# Tuning a nanobody against a sigma-70 region 4 protein

The target is an RNA polymerase sigma-70 region 4 domain-containing protein from Bacillaceae.

Target sequence: MVQGTMSAFEYFVKQLDYQVQTLEMILSMKEEGKSVEEISEFVGVSPTEVNKARPKHLEVAKEDLNRYQRRLKRGL

Starting nanobody, numbered sequentially along the chain: EVQLVESGGGVVQPGGSLRLSCAASGSVRSDNKRAWYRQAPGKQRELVALIISSGKSYSADSVKGRFTISRVNAKDTVYLQMNSLRPEDTALYYCYMAQKERGIHINYWGQGTLVTVSS

The two are predicted to dock like this:
């Protein structure tokens, strides 16, 4: 039995999850009025990425993540 | 790959304190970002606190002054010190780690530890 190695699709899904959480962090801090500089430093993204983030982007990313997570569970 | 194990949740009275722990094991890299999230029933998951590899930290306005995130890198462990707890802090608390592996960023989540603040 081959053990312990994440498939390419599993890595892809985890990367989508990272994108979702990055957007959530950005948007949470923006809602609290944190500066672009503070958000950029803590989240680890460029000021441009901070400025471009919108709630709709998070919503779409969550839908994509959910779709691919269901596919992963079914055993690609 | 990395596993995150949370502990320290429980039932506490308003005004009380709890300390949550999250130990990371496996292929933990030095430049990782750690955080605590929480999710109350019927609500969206929200960021509570974040600590970056330098040790610099952020706490959400809703918990600022009451909750403190910290890390001990030699143990690959982060903590959430929760003081002056209120009923609205009742939630499932998740630890989170992000690190770069093979050129891409990967998230890891703990199982969640329940904190109940009885009123």
């Amino acid at each position: 039995m081959v053990q312990g190695t994440m498939s390419a699709f599993e890595y892809f899904v985890k990367q989508l999850d990272y994108q979702v959480q990055t957007l959530e962090m950005i948007l949470s801090m923006k809602e609290e009025g944190k500066s672009v500089e503070e958000i950029s430093e803590f989240v680890g993204v460029s000021p441009t990425e901070v400025n471009k983030a919108r709630p709709k982007h998070l919503e779409v990313a969550k839908e994509d993540l959910n779709r691919y997570q269901r596919r992963l569970k079914r055993g690609l | 790959e990395v596993q995150l194990v949370e502990s320290g949740g429980g039932v506490v009275q308003p005004g009380g304190s709890l300390r949550l722990s999250c130990a990371a094991s496996g292929s933990v890299r030095s430049d990782n970002k750690r955080a605590w999230y929480r999710q109350a029933p019927g609500k969206q998951r929200e960021l509570v606190a974040l600590i970056i590899s330098s040790g610099k930290s952020y706490s959400a306005d809703s918990v600022k002054g009451r909750f403190t995130i910290s890390r001990v890198n030699a143990k690959d462990t982060v903590y959430l010190q929760m003081n002056s707890l209120r009923p609205e802090d009742t939630a499932l608390y998740y630890c989170y780690m992000a690190q770069k592996e093979r050129g891409i960023h990967i998230n890891y989540w703990g199982q969640g530890t329940l904190v109940t603040v009885s009123s």

Every structure and every effect on binding described here is a computer prediction, not a measurement.

## CDR2 and the CDR3 loop

Q: Is predicted binding gained or reduced by mutating the binder's isoleucine 52 to phenylalanine?

A: Reduced. In CDR2, Ile52 rests against the target's Phe42. The new ring keeps that contact and reaches the target's Val43, but the binder's Leu50 loses Phe42 and its Tyr58 loses the target's Lys34. The extra bulk may disturb neighbours that already fit. The starting design remains the current lead.

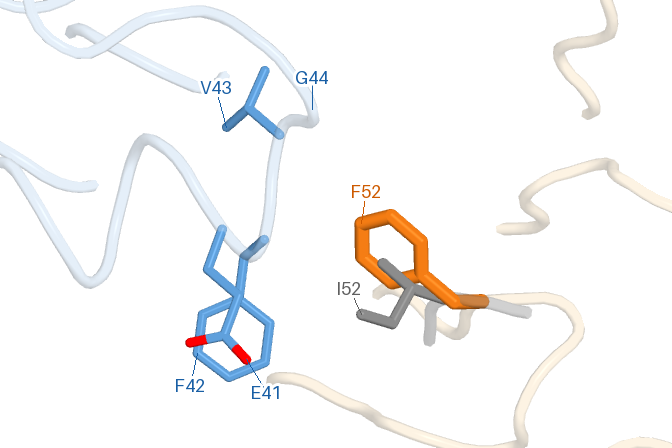
Isoleucine 52 to phenylalanine near the target's Phe42 and Val43, with the old side chain gray, the new one orange and target residues blue. In every panel, a dashed line is a polar contact in that particular model; the text follows the consensus of the predictions, so the two can differ.

Q: Would a variant with leucine 50 to isoleucine and arginine 102 to tryptophan be preferred over the current lead?

A: No; neither design is predicted to bind better. In CDR2, Ile50 keeps leucine's contact with the target's Met25 but loses Phe42. In CDR3, Trp102 gives up arginine's hydrogen bond to the target's Tyr11, yet still lies against that ring and reaches Gln3. Gains and losses may cancel, and neither mutation is kept.

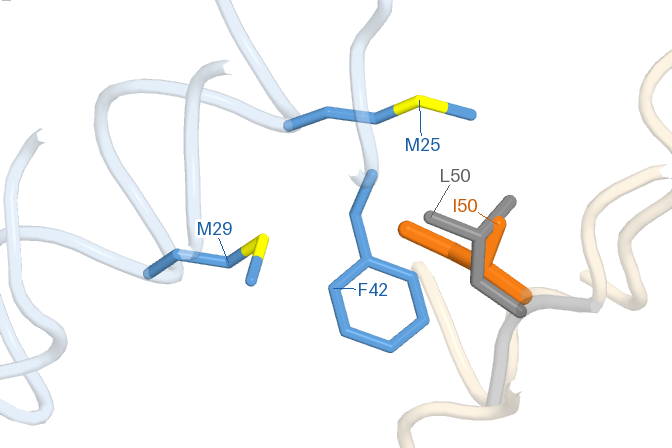
Leucine 50 to isoleucine, with the target's Met25, Met29 and Phe42.

Q: Is modelled binding enhanced by serine 57 to aspartate with tyrosine 108 to phenylalanine?

A: No, it is essentially unaltered. CDR2 position 57 only grazes the target's Phe42 either way, while CDR3 position 108 trades a faint contact with the target's Met6 for one with Lys14. Such peripheral side chains probably have little leverage, and the current lead stands.

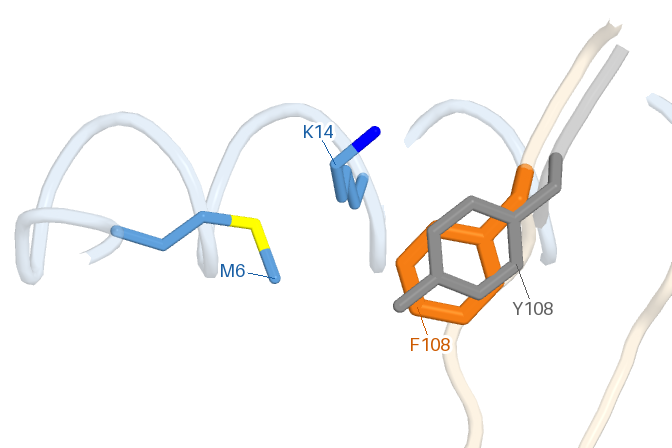
Tyrosine 108 to phenylalanine, with the target's Met6 and Lys14.

Q: How do arginine 102 to tyrosine and histidine 105 to valine look for binding?

A: Poor; predicted binding deteriorates. Val105 still meets the target's Tyr18, as histidine did, but Tyr102 holds neither of arginine's interactions with the target's Tyr11. The binder's Ile104 also slips off the target's Gln15. A looser CDR3 could explain the drop, though the two mutations cannot be separated. Both are discarded.

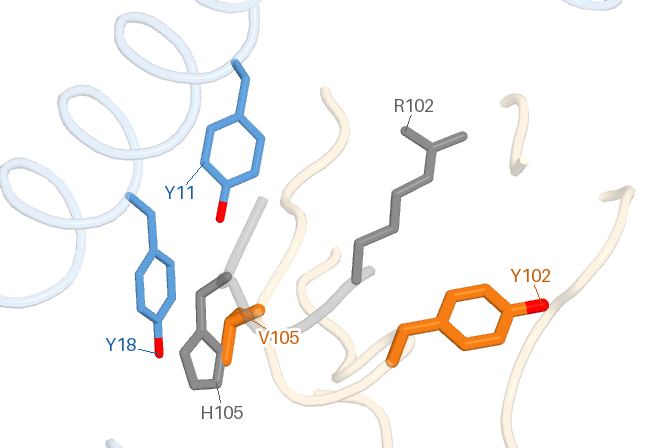
Arginine 102 to tyrosine and histidine 105 to valine, with the target's Tyr11 and Tyr18.

Q: Is computed binding gained or reduced with leucine 50 to alanine and arginine 102 to lysine?

A: Reduced, so both are dropped. Ala50 still touches the target's Met25 and Phe42, but has much less hydrophobic surface to offer them. Lys102 preserves arginine's charge yet makes no lasting target contact, which suggests that charge alone does not hold this position against the target's Tyr11.

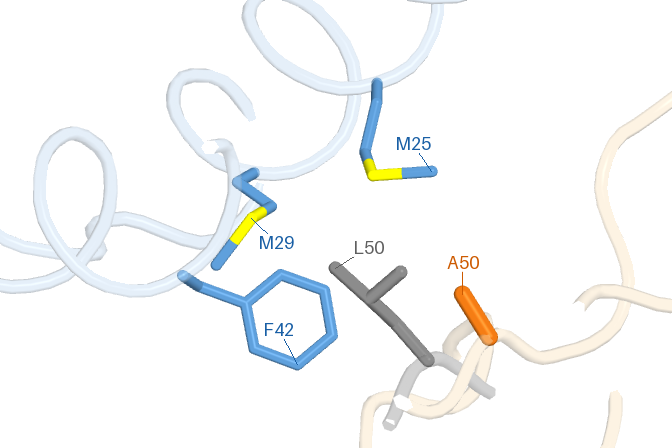
Leucine 50 to alanine, with the target's Met25, Met29 and Phe42.

Q: Would isoleucine 104 to asparagine with asparagine 107 to tyrosine be preferred over the current lead?

A: No, the current lead is predicted to bind better. Polar Asn104 abandons the target's Tyr11 and Gln15, which isoleucine covered. Tyr107 keeps contact with the target's Tyr18 but swaps asparagine's hydrogen bonds to Asp17 for one to the Lys14 backbone. Lost hydrophobic packing in CDR3 is a plausible cause, though either mutation could contribute.

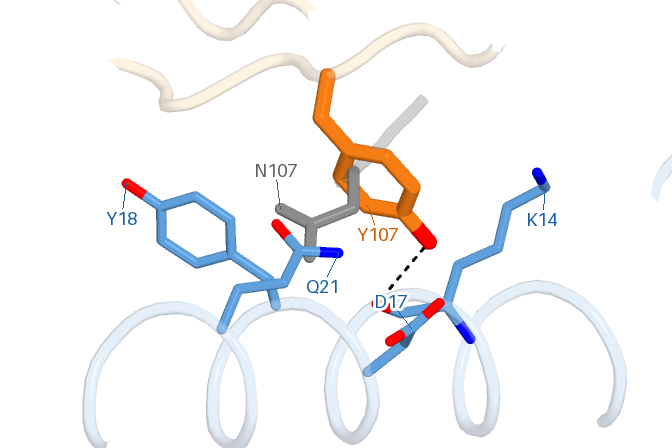
Asparagine 107 to tyrosine, with the target's Lys14, Asp17 and Tyr18.

## CDR1 and position 58 of CDR2

Q: Is predicted binding enhanced by lysine 33 to glutamate?

A: No, it is greatly diminished, and the mutation is dropped. In CDR1, Lys33 donates a hydrogen bond to the backbone of the target's Val43. With glutamate, no reliable binding arrangement emerges. A negative charge may sit badly beside backbone carbonyls and the hydrophobic residues nearby.

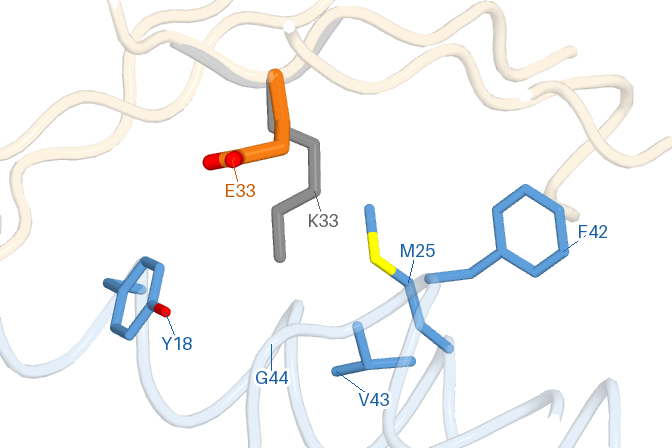
Lysine 33 to glutamate, laid onto the earlier design's pose near the target's Phe42 and Val43.

Q: How do tyrosine 58 to lysine and asparagine 107 to isoleucine look for binding?

A: Poor; modelled binding weakens, and neither stays. Tyr58 lies against the target's Met29, Lys34 and Phe42 and hydrogen bonds to Glu32. Lysine forms a salt bridge with Glu32 but loses Lys34, and the binder's Asp61 loses its backbone hydrogen bond to Glu32. Meanwhile, Ile107 trades hydrogen bonds with the target's Asp17 for a backbone bond to Lys14. A new salt bridge does not guarantee a better design.

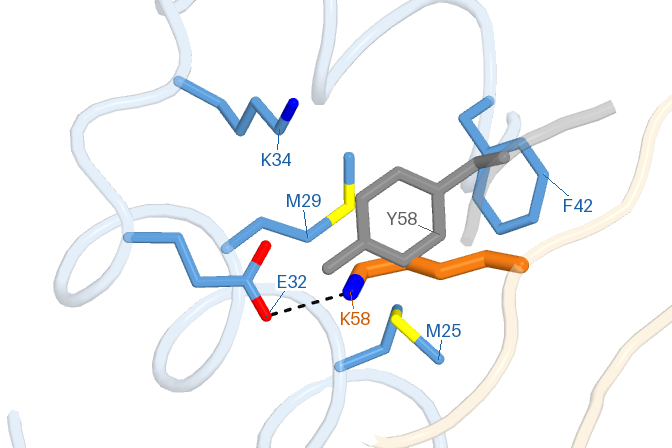
Tyrosine 58 to lysine, with the target's Met29, Glu32, Lys34 and Phe42.

Q: Is predicted binding gained or reduced with tyrosine 58 to aspartate and isoleucine 106 to proline?

A: Sharply reduced, with no dependable complex, so both are dropped. Aspartate removes the ring and would put a negative charge near the target's Glu32. Proline replaces a side chain that covered the target's Tyr11 and Lys14, and it constrains the CDR3 backbone. Either could be responsible.

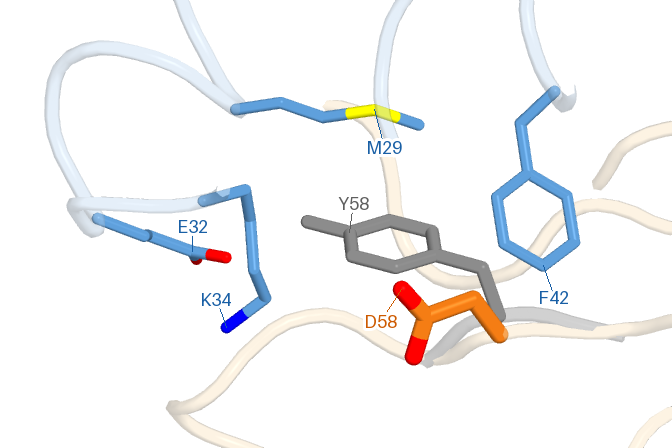
Tyrosine 58 to aspartate, laid onto the earlier design's pose among the target's Met29, Glu32, Lys34 and Phe42.

## CDR3 beside the target's Tyr11

Q: Would isoleucine 104 to valine with isoleucine 106 to valine be preferred over the current lead?

A: Yes, this variant is predicted to bind better and becomes the current lead. Val106 keeps the target's Tyr11 and Lys14, while Val104 keeps Gln15 but loses Tyr11. The binder's Arg102 also stops packing against Tyr11, and its framework Leu47 gains the target's Met25. These contacts do not clearly explain the gain. Perhaps slightly smaller hydrophobic side chains let the loop settle more easily.

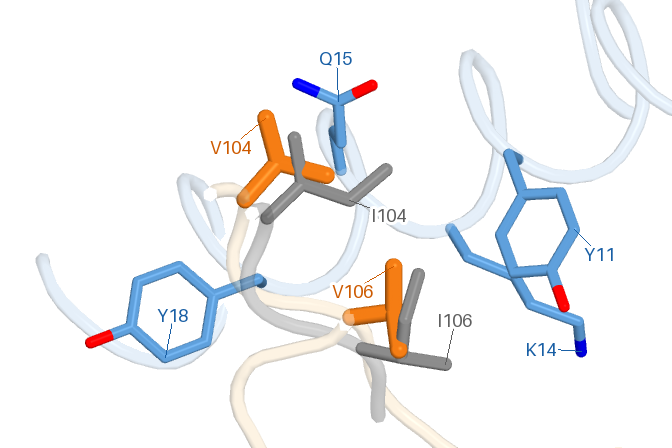
Isoleucines 104 and 106 to valine, with the target's Tyr11, Lys14 and Gln15.

## Position 33 in CDR1

Q: Is computed binding enhanced by lysine 33 to leucine?

A: No, it is severely diminished, and leucine is not kept. It cannot make lysine's hydrogen bond to the backbone of the target's Val43, but with no trustworthy complex to inspect, the cause remains uncertain.

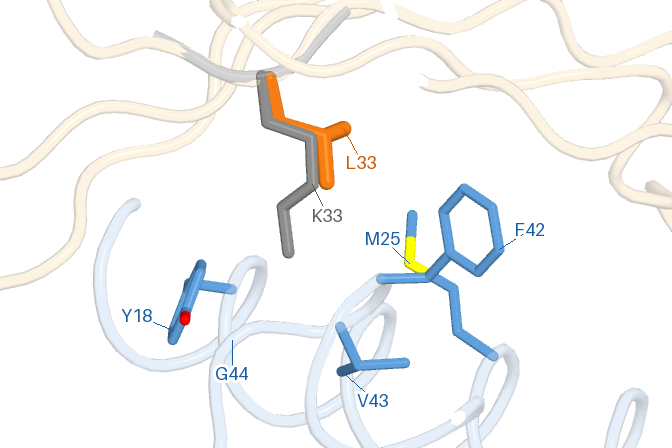
Lysine 33 to leucine, laid onto the earlier design's pose near the target's Met25, Phe42 and Val43.

Q: How does lysine 33 to threonine look for binding?

A: Promising: predicted binding improves, and Thr33 joins the current lead. Threonine also gives up the bond to the target's Val43 and makes no stable contact of its own, so that bond is evidently dispensable. Elsewhere, the binder's Glu101 settles against the target's Tyr11. The benefit may be indirect, through the way the loops sit.

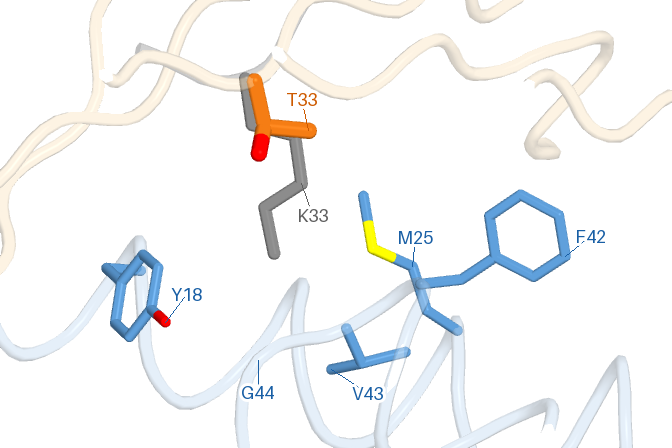
Lysine 33 to threonine, with the target's Met25, Phe42 and Val43.

## CDR3 around the target's Tyr18

Q: Is modelled binding gained or reduced with alanine 98 to phenylalanine and asparagine 107 to glycine?

A: Neither; it is about unchanged, and the current lead stays. Phe98 keeps alanine's contact with the target's Tyr18 and extends to Met25. Gly107 loses asparagine's hydrogen bonds to the target's Asp17 and only brushes Lys14 and Tyr18, while the binder's Glu101 leaves the target's Tyr11. The added packing may offset these losses.

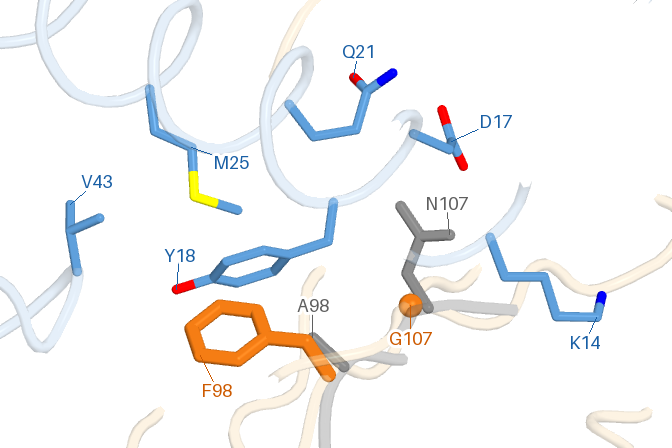
Alanine 98 to phenylalanine and asparagine 107 to glycine, with the target's Asp17, Tyr18 and Met25.

Q: Would alanine 98 to glycine with histidine 105 to glutamate be preferred over the current lead?

A: No, the current lead is expected to bind far better. Ala98 and His105 both rest on the target's Tyr18. In the variant, the nanobody docks differently, with Gly98 out of steady contact and Glu105 against the target's Ser7. Removing both supports at once suggests that Tyr18 helps anchor the binder.

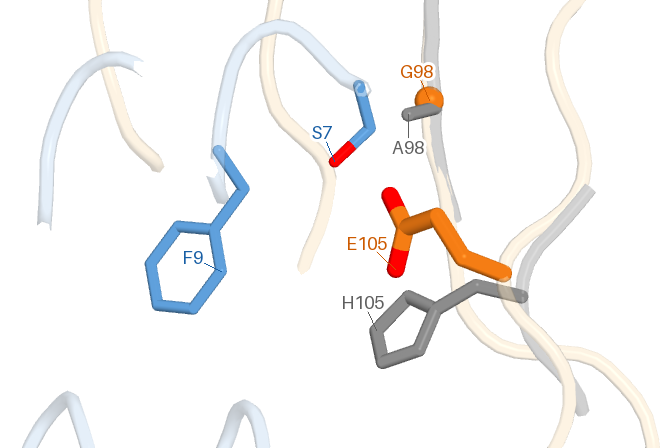
Alanine 98 to glycine and histidine 105 to glutamate, with the old binder laid onto the new pose and the target's Ser7 and Phe9 drawn.

Q: Is predicted binding enhanced by serine 57 to threonine with asparagine 107 to alanine?

A: Yes, enhanced, and both enter the current lead. Thr57, like serine, only skims the target's Phe42. Ala107 sheds the hydrogen bonds to the target's Asp17 but still packs against Asp17 and Tyr18, and its backbone bonds to that of Lys14. A methyl group may let the loop lie close while keeping packing that glycine lacks, although Thr57 could share the credit.

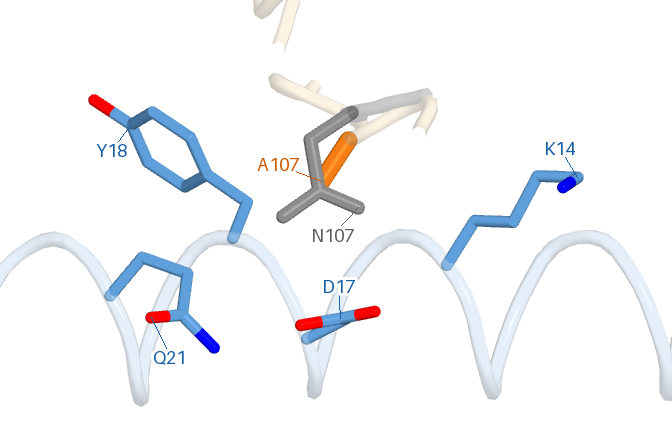
Asparagine 107 to alanine, with the target's Lys14, Asp17 and Tyr18.

## Positions 29 and 33 in CDR1

Q: How do arginine 29 to isoleucine and threonine 33 to leucine look for binding?

A: Unremarkable, with predicted binding about unchanged, so neither is kept. Position 29 has no persistent target contact with either side chain. Leu33, unlike threonine, lightly touches the target's Met25 and Phe42. Leucine was very damaging here earlier, so its effect seems to depend on the surrounding sequence, which now differs at binder positions 29, 57 and 107.

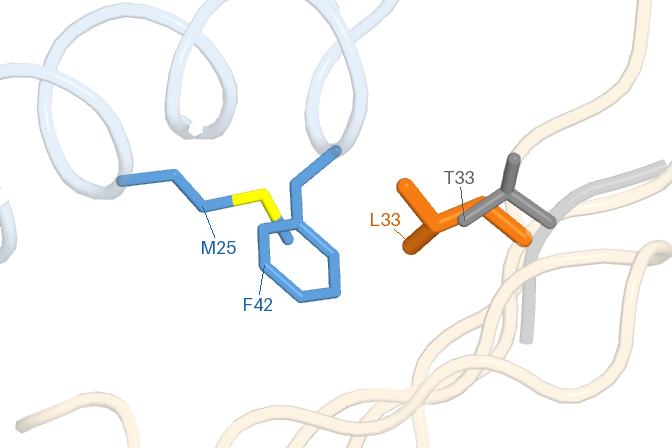
Threonine 33 to leucine, with the target's Met25 and Phe42.

Q: Is computed binding gained or reduced with arginine 29 to isoleucine alone?

A: Neither; it is essentially unchanged. Neither side chain engages the target, which probably explains why trading a positive charge for a hydrophobic group matters so little. The current lead keeps Arg29.

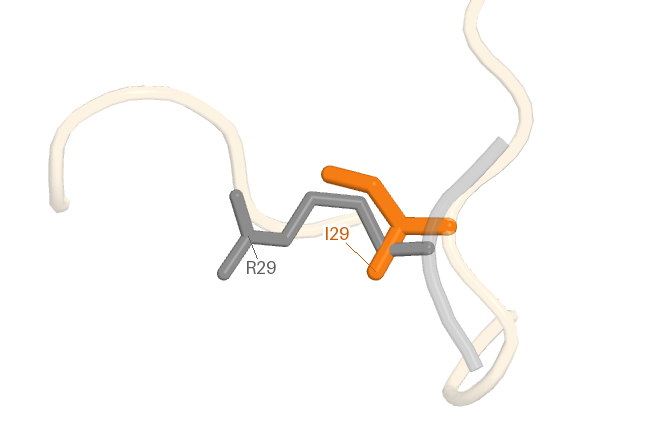
Arginine 29 to isoleucine, with no target residue close enough to be drawn.

## The whole interface

The best design carries lysine 33 to threonine, serine 57 to threonine, isoleucines 104 and 106 to valine, and asparagine 107 to alanine. It is predicted to bind far better than the starting nanobody, with a confidently modelled interface.

Final sequence: EVQLVESGGGVVQPGGSLRLSCAASGSVRSDNTRAWYRQAPGKQRELVALIISSGKTYSADSVKGRFTISRVNAKDTVYLQMNSLRPEDTALYYCYMAQKERGVHVAYWGQGTLVTVSS

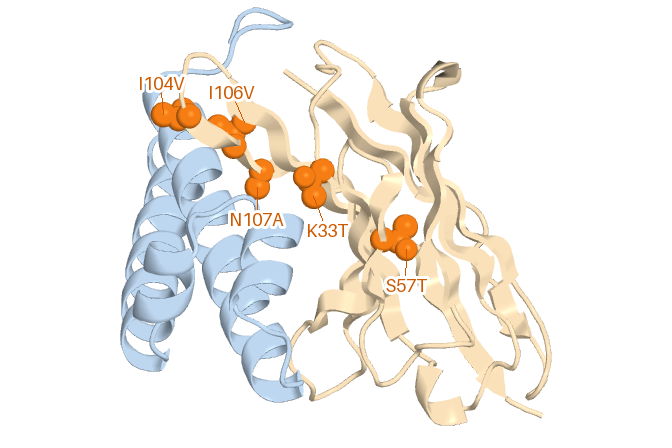
The final complex, with the target pale blue, the binder pale orange and side chains that differ from the start as orange spheres.

## What this target wants from a binder

Along the target helix bearing Tyr11, Lys14, Gln15, Asp17 and Tyr18, the predictions favor compact hydrophobic side chains in CDR3: valine at 104 and 106 and alanine at 107. The binder's Ala98 and His105 cover Tyr18, while its Trp109 hydrogen bonds to Asp17.

Around the target's Met25, Met29 and Phe42, they favor keeping the binder's aliphatic Leu50 and Ile52 and aromatic Tyr58, with Tyr37, Leu47 and Tyr96 resting on Met25. At the edge, the binder's Lys56 and Asp61 form salt bridges with the target's Glu41 and Lys34. Small, polar threonine is favored at binder position 33, although it makes no steady contact.

The predictions argue against phenylalanine at 52 and glutamate at 33, and make leucine at 33 risky. They also disfavor removing both supports for the target's Tyr18. Charged residues at 58, asparagine at 104 and proline at 106 deserve caution too, though each is tested only alongside another mutation.